The most distinctive feature of this site is an arginine: a long, positively charged side chain on a helix, close to nonpolar alanine and methionine. The target is a DUF3617 family protein from Xanthobacter, and the chain shown may be one domain of it. The binder is a 65-residue miniprotein whose two helices, joined by a loop, lie against the site. Every structure and outcome below is computed, not measured: models generated the interfaces, and scoring them gave the predicted effects on binding.

Target sequence: MGSVFTSSYASAAVFVFVLLGGPAHAETPEIMMAMCRSKAHEALKVRMPEIDTKYEGQRTDGSHAVNGTAFTPSGERTFQCSFNKAGSKITNFVVNKTTAPAQSQGATPSRDEQACLQAVSTTTNNGDVATLRVETSEANTTVIVGVGPKRAPWKCLASKGVVAEVMSITDEGRL

Starting binder: QSKKERNKEKKMQLLRTKKNIIKLEKEMEQAEQKLGKNYPGKKLMEKQLESFKKDLEKLKEELAQ

In silico complex, binder last:
Amino acid sequence: MGSVFTSSYASAAVFVFVLLGGPAHAETPEIMMAMCRSKAHEALKVRMPEIDTKYEGQRTDGSHAVNGTAFTPSGERTFQCSFNKAGSKITNFVVNKTTAPAQSQGATPSRDEQACLQAVSTTTNNGDVATLRVETSEANTTVIVGVGPKRAPWKCLASKGVVAEVMSITDEGRL
Amino acid sequence: QSKKERNKEKKMQLLRTKKNIIKLEKEMEQAEQKLGKNYPGKKLMEKQLESFKKDLEKLKEELAQ
Repeated sequence: MGSVFTSSYASAAVFVFVLLGGPAHAETPEIMMAMCRSKAHEALKVRMPEIDTKYEGQRTDGSHAVNGTAFTPSGERTFQCSFNKAGSKITNFVVNKTTAPAQSQGATPSRDEQACLQAVSTTTNNGDVATLRVETSEANTTVIVGVGPKRAPWKCLASKGVVAEVMSITDEGRL
Repeated sequence: QSKKERNKEKKMQLLRTKKNIIKLEKEMEQAEQKLGKNYPGKKLMEKQLESFKKDLEKLKEELAQ
């Protein structure tokens, strides 16, 4: 009978404290990509199915990065959403200057580079892809993509965000 | 702007919309696996999927004309 008074009140306080401190979990990458798509739709006035987003990971300061591309009749526009550590709120939204396909230099990868990474990953059925080299011209962009831990080289040609060619350039007998 | 050029653009939009429906459905499945059936942002993603499906049907109708 004496434990009822102490246990009941203390337990209620503990449960309330646990509920208040309940798991404030980070949003998943999938949810952050959806939030970023919604933000870009509102900001750029582009239909949602014409907005691609990709989760790029958590930075060392705990913030999250989502990169994206909006496809418009006048061309592609790239953007980035930054999220707080919890992944619950967009803390920054940046739309990059119009990037010509021939200019892939800068902080944000070109749409051609992103398209090539995706195309090579799909072709090789391997998500472990990284850009080794980007060469741009007035007509197209050539991206050399490394696949797997040995960075097997693949050549990708893209123009205006559309992949024209993907081919392996292995050293097995040929360049 | 010829009808041929508008149809090419709509065909590209159709293909991108189909791709993004598949992608969004996979993302919703992954979020549910990680966080359970009532994951945060479920309503947002459902609204986006509904919008994609409406756009797909509209594009199909426009291309059929």

The arginine is target Arg37. Around it lie target Ala34 and Met35 on the same helix, a loop running through Arg47, Met48, Pro49 and Glu50, and strand residues Asp52, Thr53 and Phe71. Each trial below edits the best design so far, and its edits are carried forward only if the result ranks better. Try to answer each question before reading on.

Trial 1. What do L24W, in helix 1, and P40V, in the loop between the helices, do together?

Prediction: the pair is expected to hurt badly, so the best design so far is unchanged. Binder Leu24 only grazes target Arg37, and binder Pro40 only grazes target Glu27 and Ile31. The model of the variant is too uncertain to show new contacts. Tryptophan's bulk may be hard to fit at 24, but the trial cannot separate the two edits.

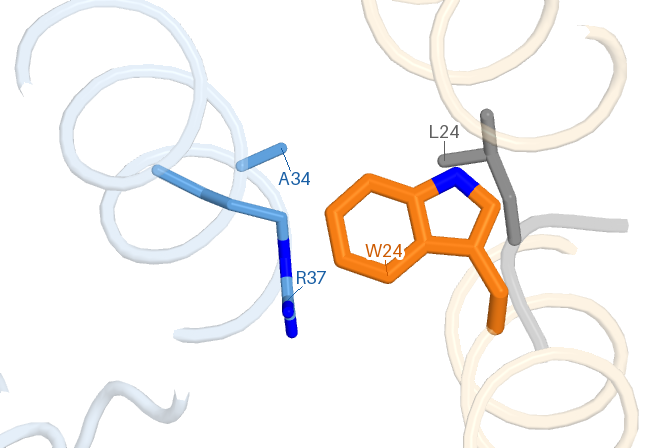
Close-up of L24W near target Ala34 and Arg37, with the old side chain gray, the new one orange and the target's residues blue. These views use one predicted model apiece and draw its polar contacts as dashes; the text goes by what most predictions agree on, which may be fewer bonds.

Trial 2. What follows from R16A and E27F in helix 1 with Q48T in helix 2?

Prediction: far inferior by the score, and none of the three is kept. Before the edits, binder Arg16 forms a salt bridge with target Glu50 and also rests on Phe71. Binder Glu27 lies against target Glu30 and Met33. Binder Gln48 hydrogen-bonds to Arg37 and to the backbone of Ala34. No dependable pose shows what replaces these contacts. A likely factor is that alanine cannot supply Arg16's positive charge, though the blame may be shared.

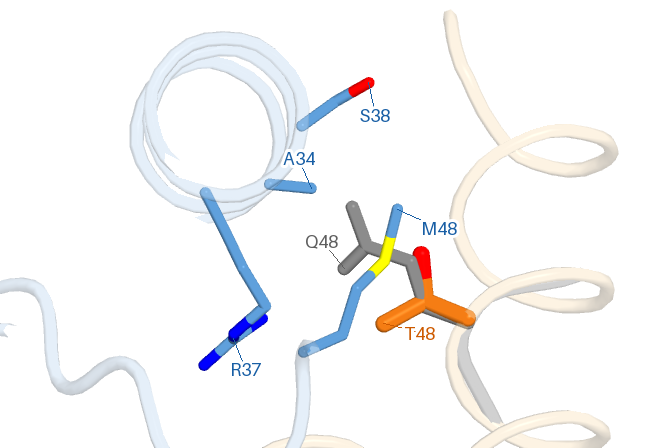
Close-up of Q48T, laid onto the earlier design's pose, with target Ala34, Arg37, Ser38 and Met48.

Trial 3. How does the design respond to E27V and L35F, both in helix 1?

Prediction: the modelled interaction gets much weaker, and the earlier residues stay. Binder Val27 still meets target Glu30 but loses Met33, while Phe35 keeps Leu35's contact with Thr28. Elsewhere, binder Lys23 loses its hydrogen bond to the backbone of Thr53, Lys34 its salt bridge with Glu30, and Gln30 its contact with Glu30. Binder Asp55 gains contact with Arg47. The lost polar contacts probably matter, but which edit caused them is unclear.

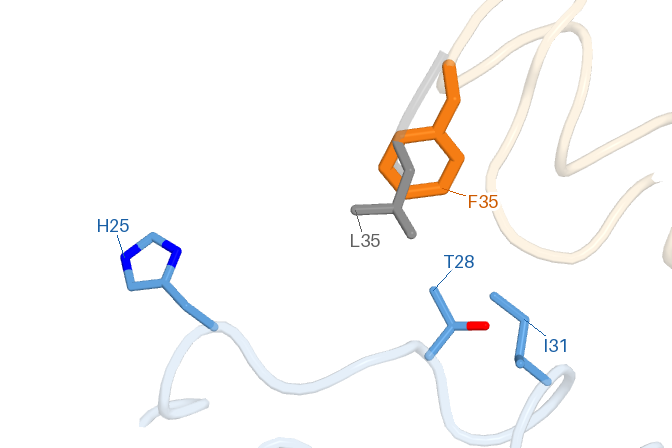
Close-up of L35F with target His25, Thr28 and Ile31.

Trial 4. What is the effect of Q13E, R16M and K23Y, all in helix 1?

Prediction: computed to be strongly unfavorable, so the best design so far stands. Binder Gln13 had a hydrogen bond to target Arg47 and contact with Glu50; Arg16 had its salt bridge with Glu50; Lys23 had a hydrogen bond to the backbone of Thr53. The new arrangement cannot be read with confidence. As a group, the edits make the binder more negative near acidic Glu50, which plausibly hurts.

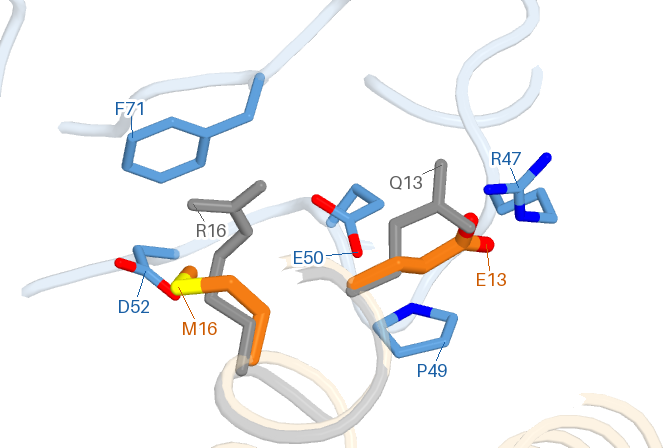
Close-up of R16M and Q13E, laid onto the earlier design's pose, with target Arg47, Pro49, Glu50, Asp52 and Phe71.

Trial 5. What happens with A31M in helix 1 and D55E in helix 2?

Prediction: predicted binding is far weaker, and both edits are dropped. Yet the edited positions gain contacts. Binder Met31 reaches target Thr28, Glu30 and Ile31, where Ala31 only brushed Glu30. Binder Glu55 keeps Asp55's contact with Pro49 and adds a salt bridge with Arg47. In exchange, binder Gln30 and Met45 lose Glu30, and Leu35 loses Thr28. The larger methionine may be displacing its neighbors.

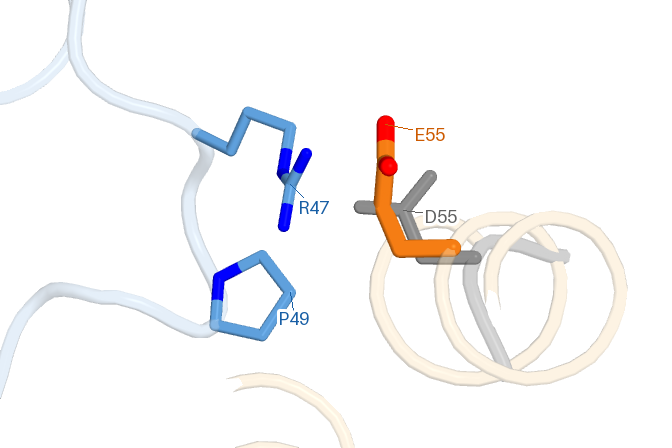
Close-up of D55E with target Arg47 and Pro49.

Trial 6. What do E9Q and Q30E in helix 1 do alongside F52W in helix 2?

Prediction: expected to hurt by a wide margin; nothing is carried forward. Binder Glu9 had only a slight touch on target Pro73. Gln30 rested on Glu30, and Phe52 covered Arg37, Met48 and Pro49. The variant's contacts are unresolved. One plausible problem is binder Glu30 facing target Glu30, since like charges repel, but the tryptophan may contribute too.

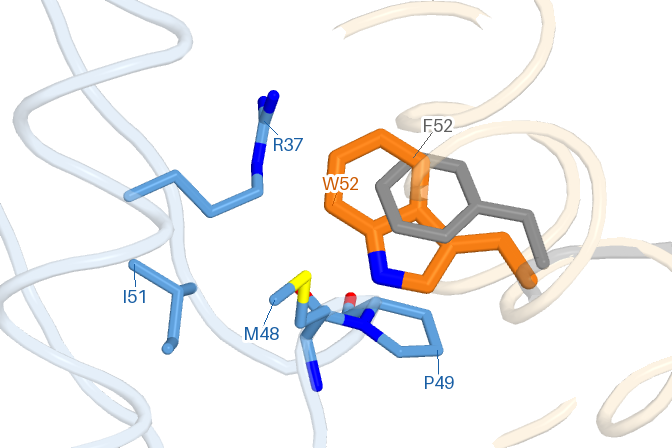
Close-up of F52W, laid onto the earlier design's pose, with target Arg37, Met48, Pro49 and Ile51.

Trial 7. Can T17N in helix 1 and Q48N in helix 2 be accommodated?

Prediction: the pair is far inferior by the score, and the previous residues remain. Binder Thr17 sat against target Pro49, and Gln48 held Arg37 and the backbone of Ala34 by hydrogen bonds. The model gives no reliable replacement for either set of contacts. Asparagine has the same amide group as glutamine on a shorter chain, so lost reach at 48 is a reasonable suspicion.

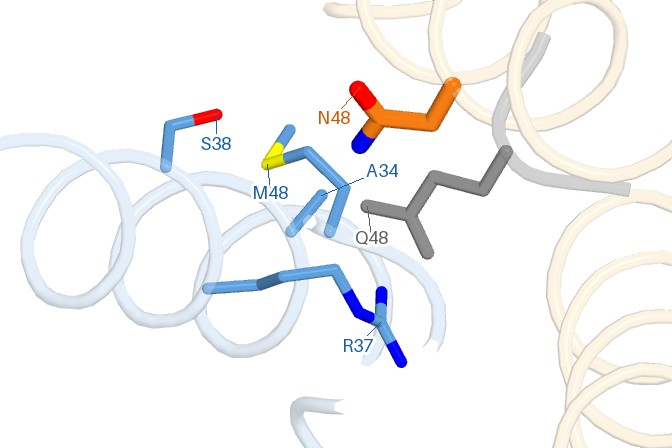
Close-up of Q48N with target Ala34, Arg37, Ser38 and Met48.

Trial 8. What comes of Q13N and K23Q in helix 1 combined with Q48E in helix 2?

Prediction: the modelled interaction becomes much weaker, leaving the best design so far in place. The edits replace binder Gln13, which hydrogen-bonds to target Arg47; Lys23, which does the same to the backbone of Thr53; and Gln48, which does so to Arg37 and the backbone of Ala34. New contacts remain undetermined. Glutamate could in principle attract Arg37, but it lacks glutamine's amide, which may be what position 48 needs.

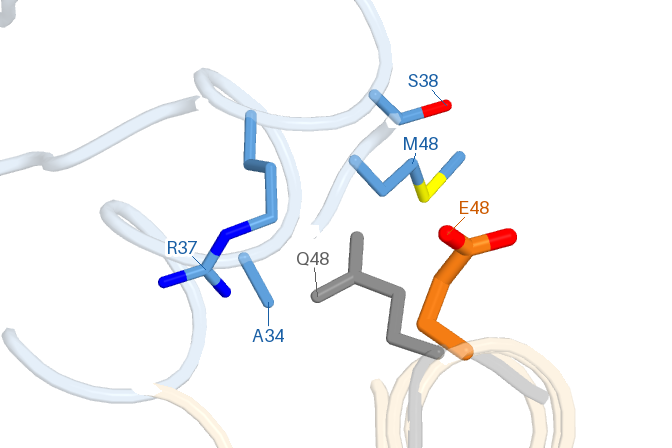
Close-up of Q48E, laid onto the earlier design's pose, with target Ala34, Arg37, Ser38 and Met48.

Trial 9. How do L35S in helix 1 and L44K in helix 2 fare together?

Prediction: computed to be highly unfavorable, so both leucines stay. Binder Ser35 scarcely meets target Thr28, which Leu35 had covered. Binder Lys44 still lies against Ala34 and Met35, as Leu44 did. Binder Gln30 also loses Glu30, while Asp55 gains Arg47. Both edits swap a nonpolar side chain for a polar one, a likely poor match for the nonpolar surface near 44.

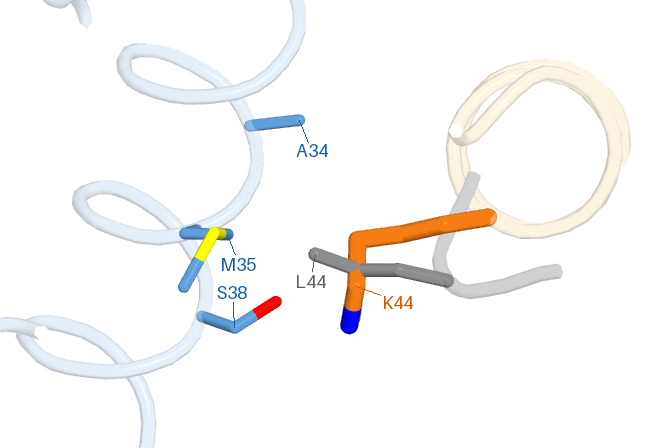
Close-up of L44K with target Ala34, Met35 and Ser38.

Trial 10. What is predicted for R16K and L35T in helix 1 with F52Y in helix 2?

Prediction: binding is predicted to be weaker, and the edits are not adopted. Binder Lys16 stays against target Glu50 and Phe71, but its salt bridge is now with Asp52. Thr35 has little hold on Thr28. Tyr52 gains a hydrogen bond to Arg37 and keeps Met48 and Pro49, yet no longer rests on Arg37. Elsewhere, binder Glu27 forms a salt bridge with Arg37, Ala31 meets Glu30, and Gln13 loses Glu50. The gains do not offset the rest, and the contacts do not say why.

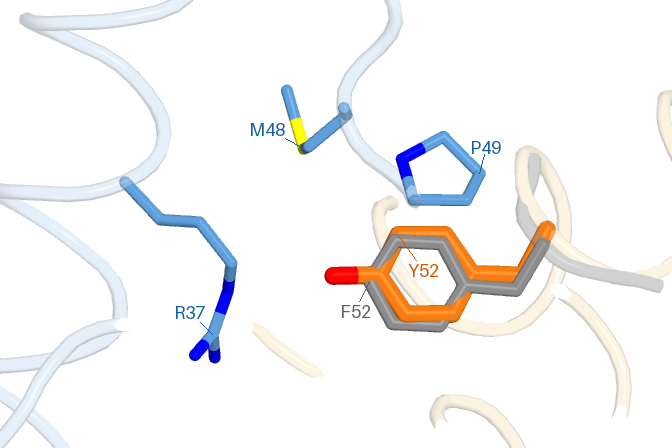
Close-up of F52Y with target Arg37, Met48 and Pro49.

Trial 11. What do T17I and L24I, both in helix 1, change?

Prediction: the pair is expected to hurt greatly, so it goes no further. The edited positions look almost the same as before: binder Ile17 still covers target Pro49, and Ile24 still only skims Arg37. The one listed loss is binder Gln13's contact with Glu50. That seems too little to account for so large a drop, and the contacts leave it unexplained.

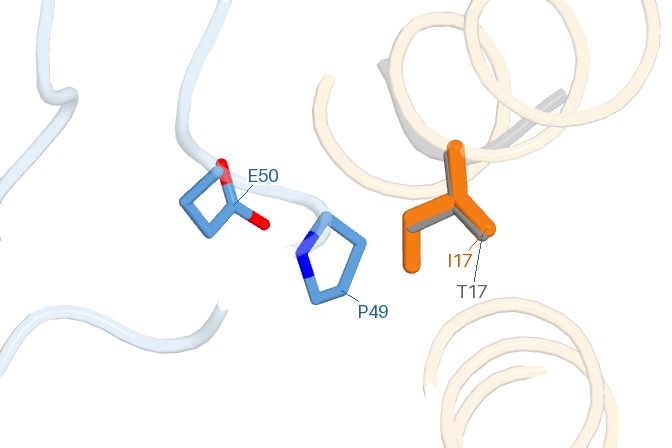
Close-up of T17I with target Pro49 and Glu50.

Trial 12. In helix 2, what is the result of F52I and K54E?

Prediction: inferior by the score, and Phe52 and Lys54 are retained. Binder Ile52 keeps target Met48 and Pro49 but loses Arg37. Position 54 has no steady target contact with either residue. Binder Gln13 also loses Glu50. Isoleucine lacks phenylalanine's flat aromatic ring, which may be why Arg37 is no longer covered.

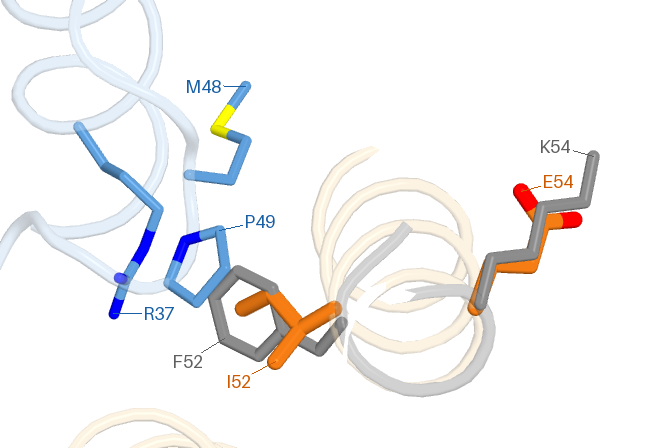
Close-up of F52I and K54E with target Arg37, Met48 and Pro49.

Trial 13. What do N20R in helix 1 and Q48F in helix 2 do?

Prediction: the modelled interaction is much weaker, and neither edit is kept. Binder Asn20 had hydrogen bonds to target Asp52 and the backbone of Pro49; Gln48 had them to Arg37 and the backbone of Ala34. What the new side chains touch is not reliably modelled. Phenylalanine cannot make side-chain hydrogen bonds like those of Gln48, a probable cost, although N20R may add its own.

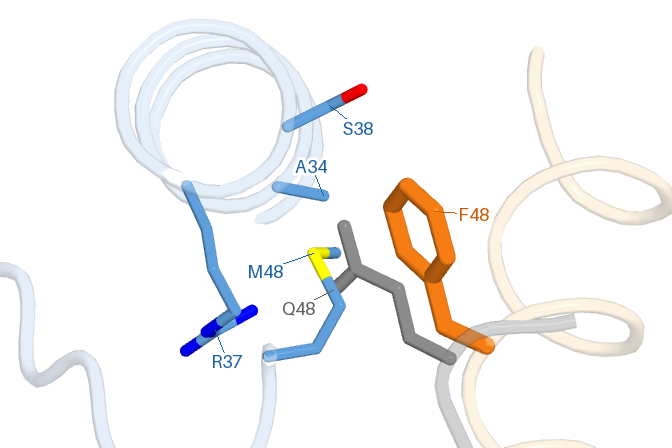
Close-up of Q48F with target Ala34, Arg37, Ser38 and Met48.

Trial 14. What happens with G41N in the loop and D55E in helix 2?

Prediction: computed to be unfavorable, so the best design so far does not change. Locally the contacts increase. Binder Asn41 now rests on target Ile31, which Gly41 only grazed. Glu55 keeps Pro49 and adds Arg47, including a salt bridge, and binder Met45 gains Ala34. Placing polar asparagine on nonpolar Ile31 may cost something, but the contacts alone do not explain the result.

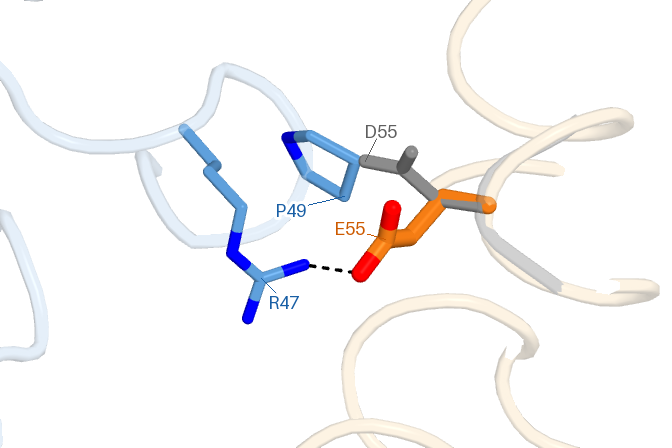
Close-up of D55E with target Arg47 and Pro49, the old binder laid onto the new pose.

Trial 15. What is the outcome of Q13Y and T17I in helix 1 with D55E in helix 2?

Prediction: predicted binding is weaker, and all three positions keep their earlier residues. Binder Tyr13 retains the hydrogen bond to target Arg47 and covers Arg47, Pro49 and Glu50, more than Gln13 did. Ile17 stays on Pro49. Glu55, however, barely meets Arg47 and loses Asp55's contact with Pro49. That loss may contribute, but the edits cannot be judged separately.

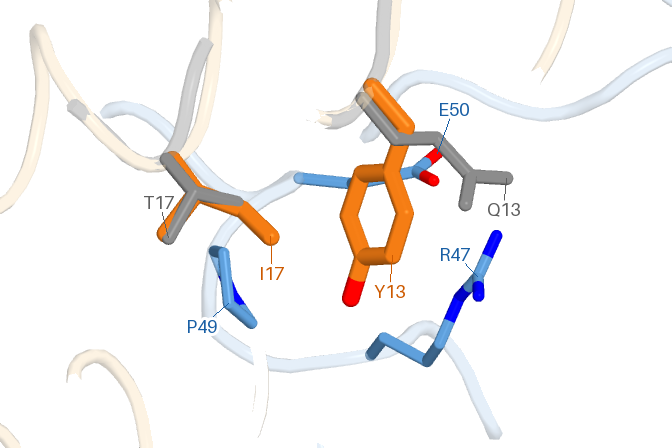
Close-up of Q13Y and T17I with target Arg47, Pro49 and Glu50, the old binder laid onto the new pose.

Trial 16. What do M12K in helix 1 and D55S and K58E in helix 2 do as a set?

Prediction: superior by the score, so all three edits are carried forward into a new best design so far. Binder Ser55 hydrogen-bonds to target Arg47, whereas Asp55 had rested on Pro49. Positions 12 and 58 have no steady target contact before or after. The small polar serine may suit the edge near Arg47, but no trial isolates it from the other two.

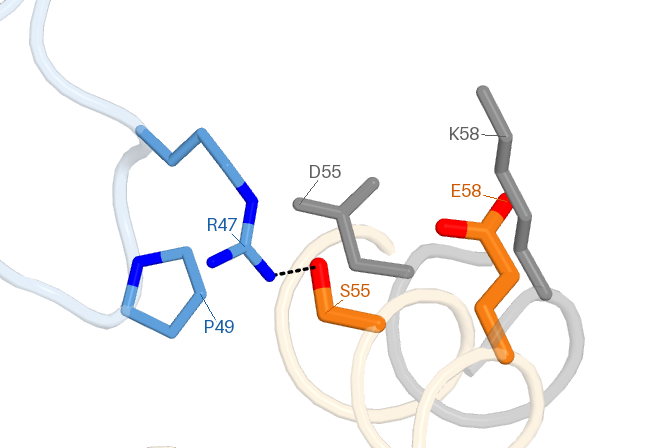
Close-up of D55S and K58E with target Arg47 and Pro49.

Trial 17. Building on that design, what do E9D and Q13R, both in helix 1, do?

Prediction: expected to help, and both edits join the best design so far. Position 9 has no steady target contact either way. Binder Arg13 keeps Gln13's place against target Glu50, though it also lies near Arg47, which has the same charge. Attraction to negative Glu50 may outweigh that repulsion, but the contribution of E9D is unknown.

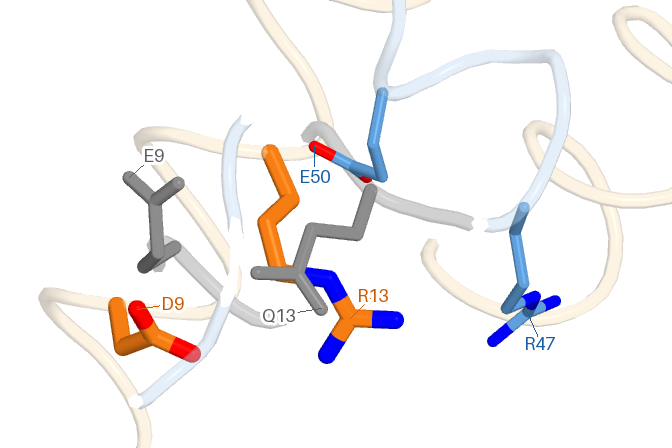
Close-up of Q13R and E9D with target Arg47 and Glu50.

Trial 18. How do K23E and Q30F in helix 1 combine with L44Q in helix 2?

Prediction: the modelled interaction gets far weaker, and the design from the previous trial remains the best. The edits replace binder Lys23, which hydrogen-bonds to the backbone of target Thr53; Gln30, which rests on Glu30; and Leu44, which covers Ala34 and Met35. The variant's own contacts are not credible enough to describe. Polar glutamine is probably a poor partner for the nonpolar surface beneath 44, but it is only one of three suspects.

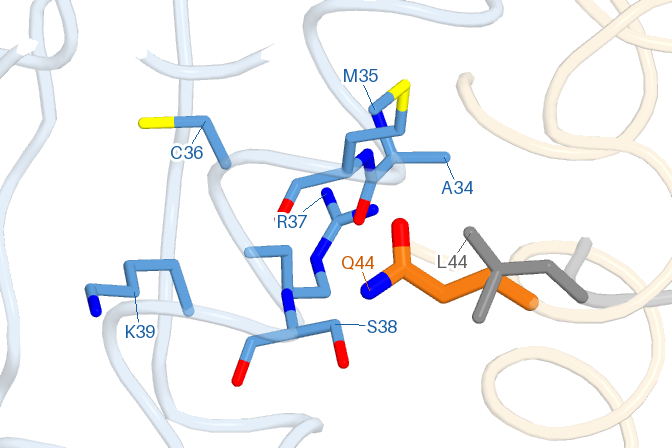
Close-up of L44Q, laid onto the earlier design's pose, with target Ala34, Met35, Cys36, Arg37, Ser38 and Lys39.

Trial 19. What is predicted for N20F, Q30K and L35M, all in helix 1?

Prediction: essentially level by the score, so the edits are not carried forward. Binder Phe20 gives up Asn20's hydrogen bonds to target Asp52 and the backbone of Pro49, and instead rests on Asp52 and Phe71. Lys30 stays on Glu30, and Met35 on Thr28. Binder Lys23 gains a salt bridge with Asp52 and is no longer close to Arg37, while Gln48 gains a hydrogen bond to Ser38. These new contacts may compensate for the lost ones.

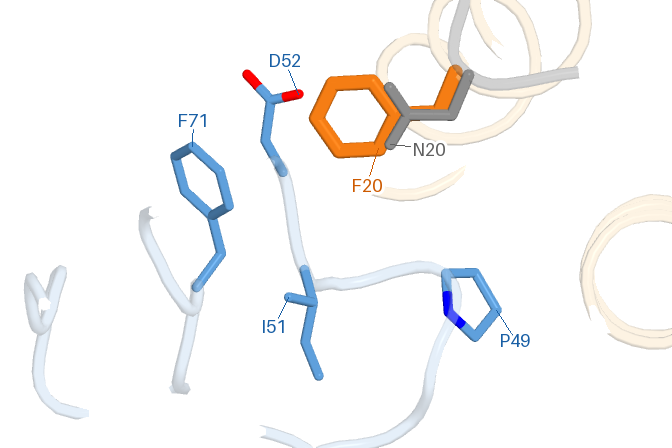
Close-up of N20F with target Pro49, Ile51, Asp52 and Phe71.

The overall best is therefore the design from trial 17, which carries E9D, M12K, Q13R, D55S and K58E. Its modelled interface is confident. There, binder Ser55 rests on target Pro49, and Glu58 forms a salt bridge with Arg47.

Final binder: QSKKERNKDKKKRLLRTKKNIIKLEKEMEQAEQKLGKNYPGKKLMEKQLESFKKSLEELKEELAQ

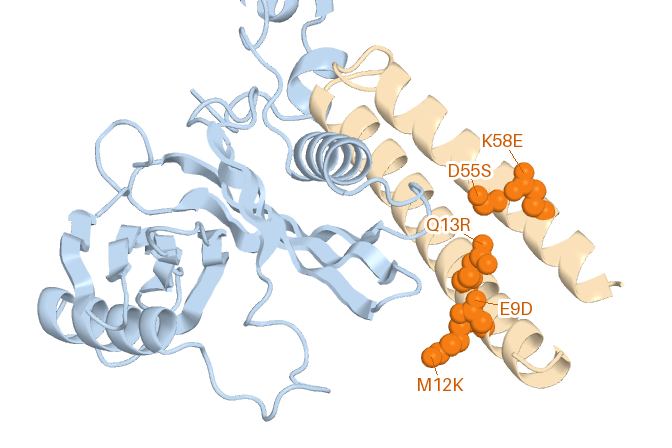
The whole final complex, with the target pale blue, the binder pale orange and the side chains that differ from the start shown as orange spheres.

What does this target want from a binder? The predictions favor a polar center with nonpolar support. At binder position 48, glutamine faces target Arg37 and the backbone of Ala34; threonine, asparagine, glutamate and phenylalanine all came in trials that ranked far lower, so keeping both its length and its amide looks prudent. At 52, phenylalanine covers Arg37, Met48 and Pro49, and the trials with tyrosine, isoleucine or tryptophan all fell behind. At 44, leucine suits Ala34 and Met35, while lysine and glutamine each appeared in a poor combination.

Along helix 1, the predictions favor positive charge facing target Glu50: arginine at 16, and arginine at 13 in the final design. Lysine at 23 is worth keeping, since tyrosine, glutamine and glutamate there all came with large losses. Position 35 seems to want a nonpolar side chain, leucine or perhaps methionine, although phenylalanine appeared in a losing trial. Position 20 may accept either asparagine or phenylalanine, and position 30 either glutamine or lysine.

Avoid adding acid opposite target Glu30 or Glu50, and be wary of adding bulk at 31. Nor should a new contact be taken as a gain in itself: glutamate at 55 formed a salt bridge with Arg47 in two trials that still ranked lower, while serine there belongs to a set that ranked higher. Because nearly every trial combined edits, these are leanings about single positions, not settled rules.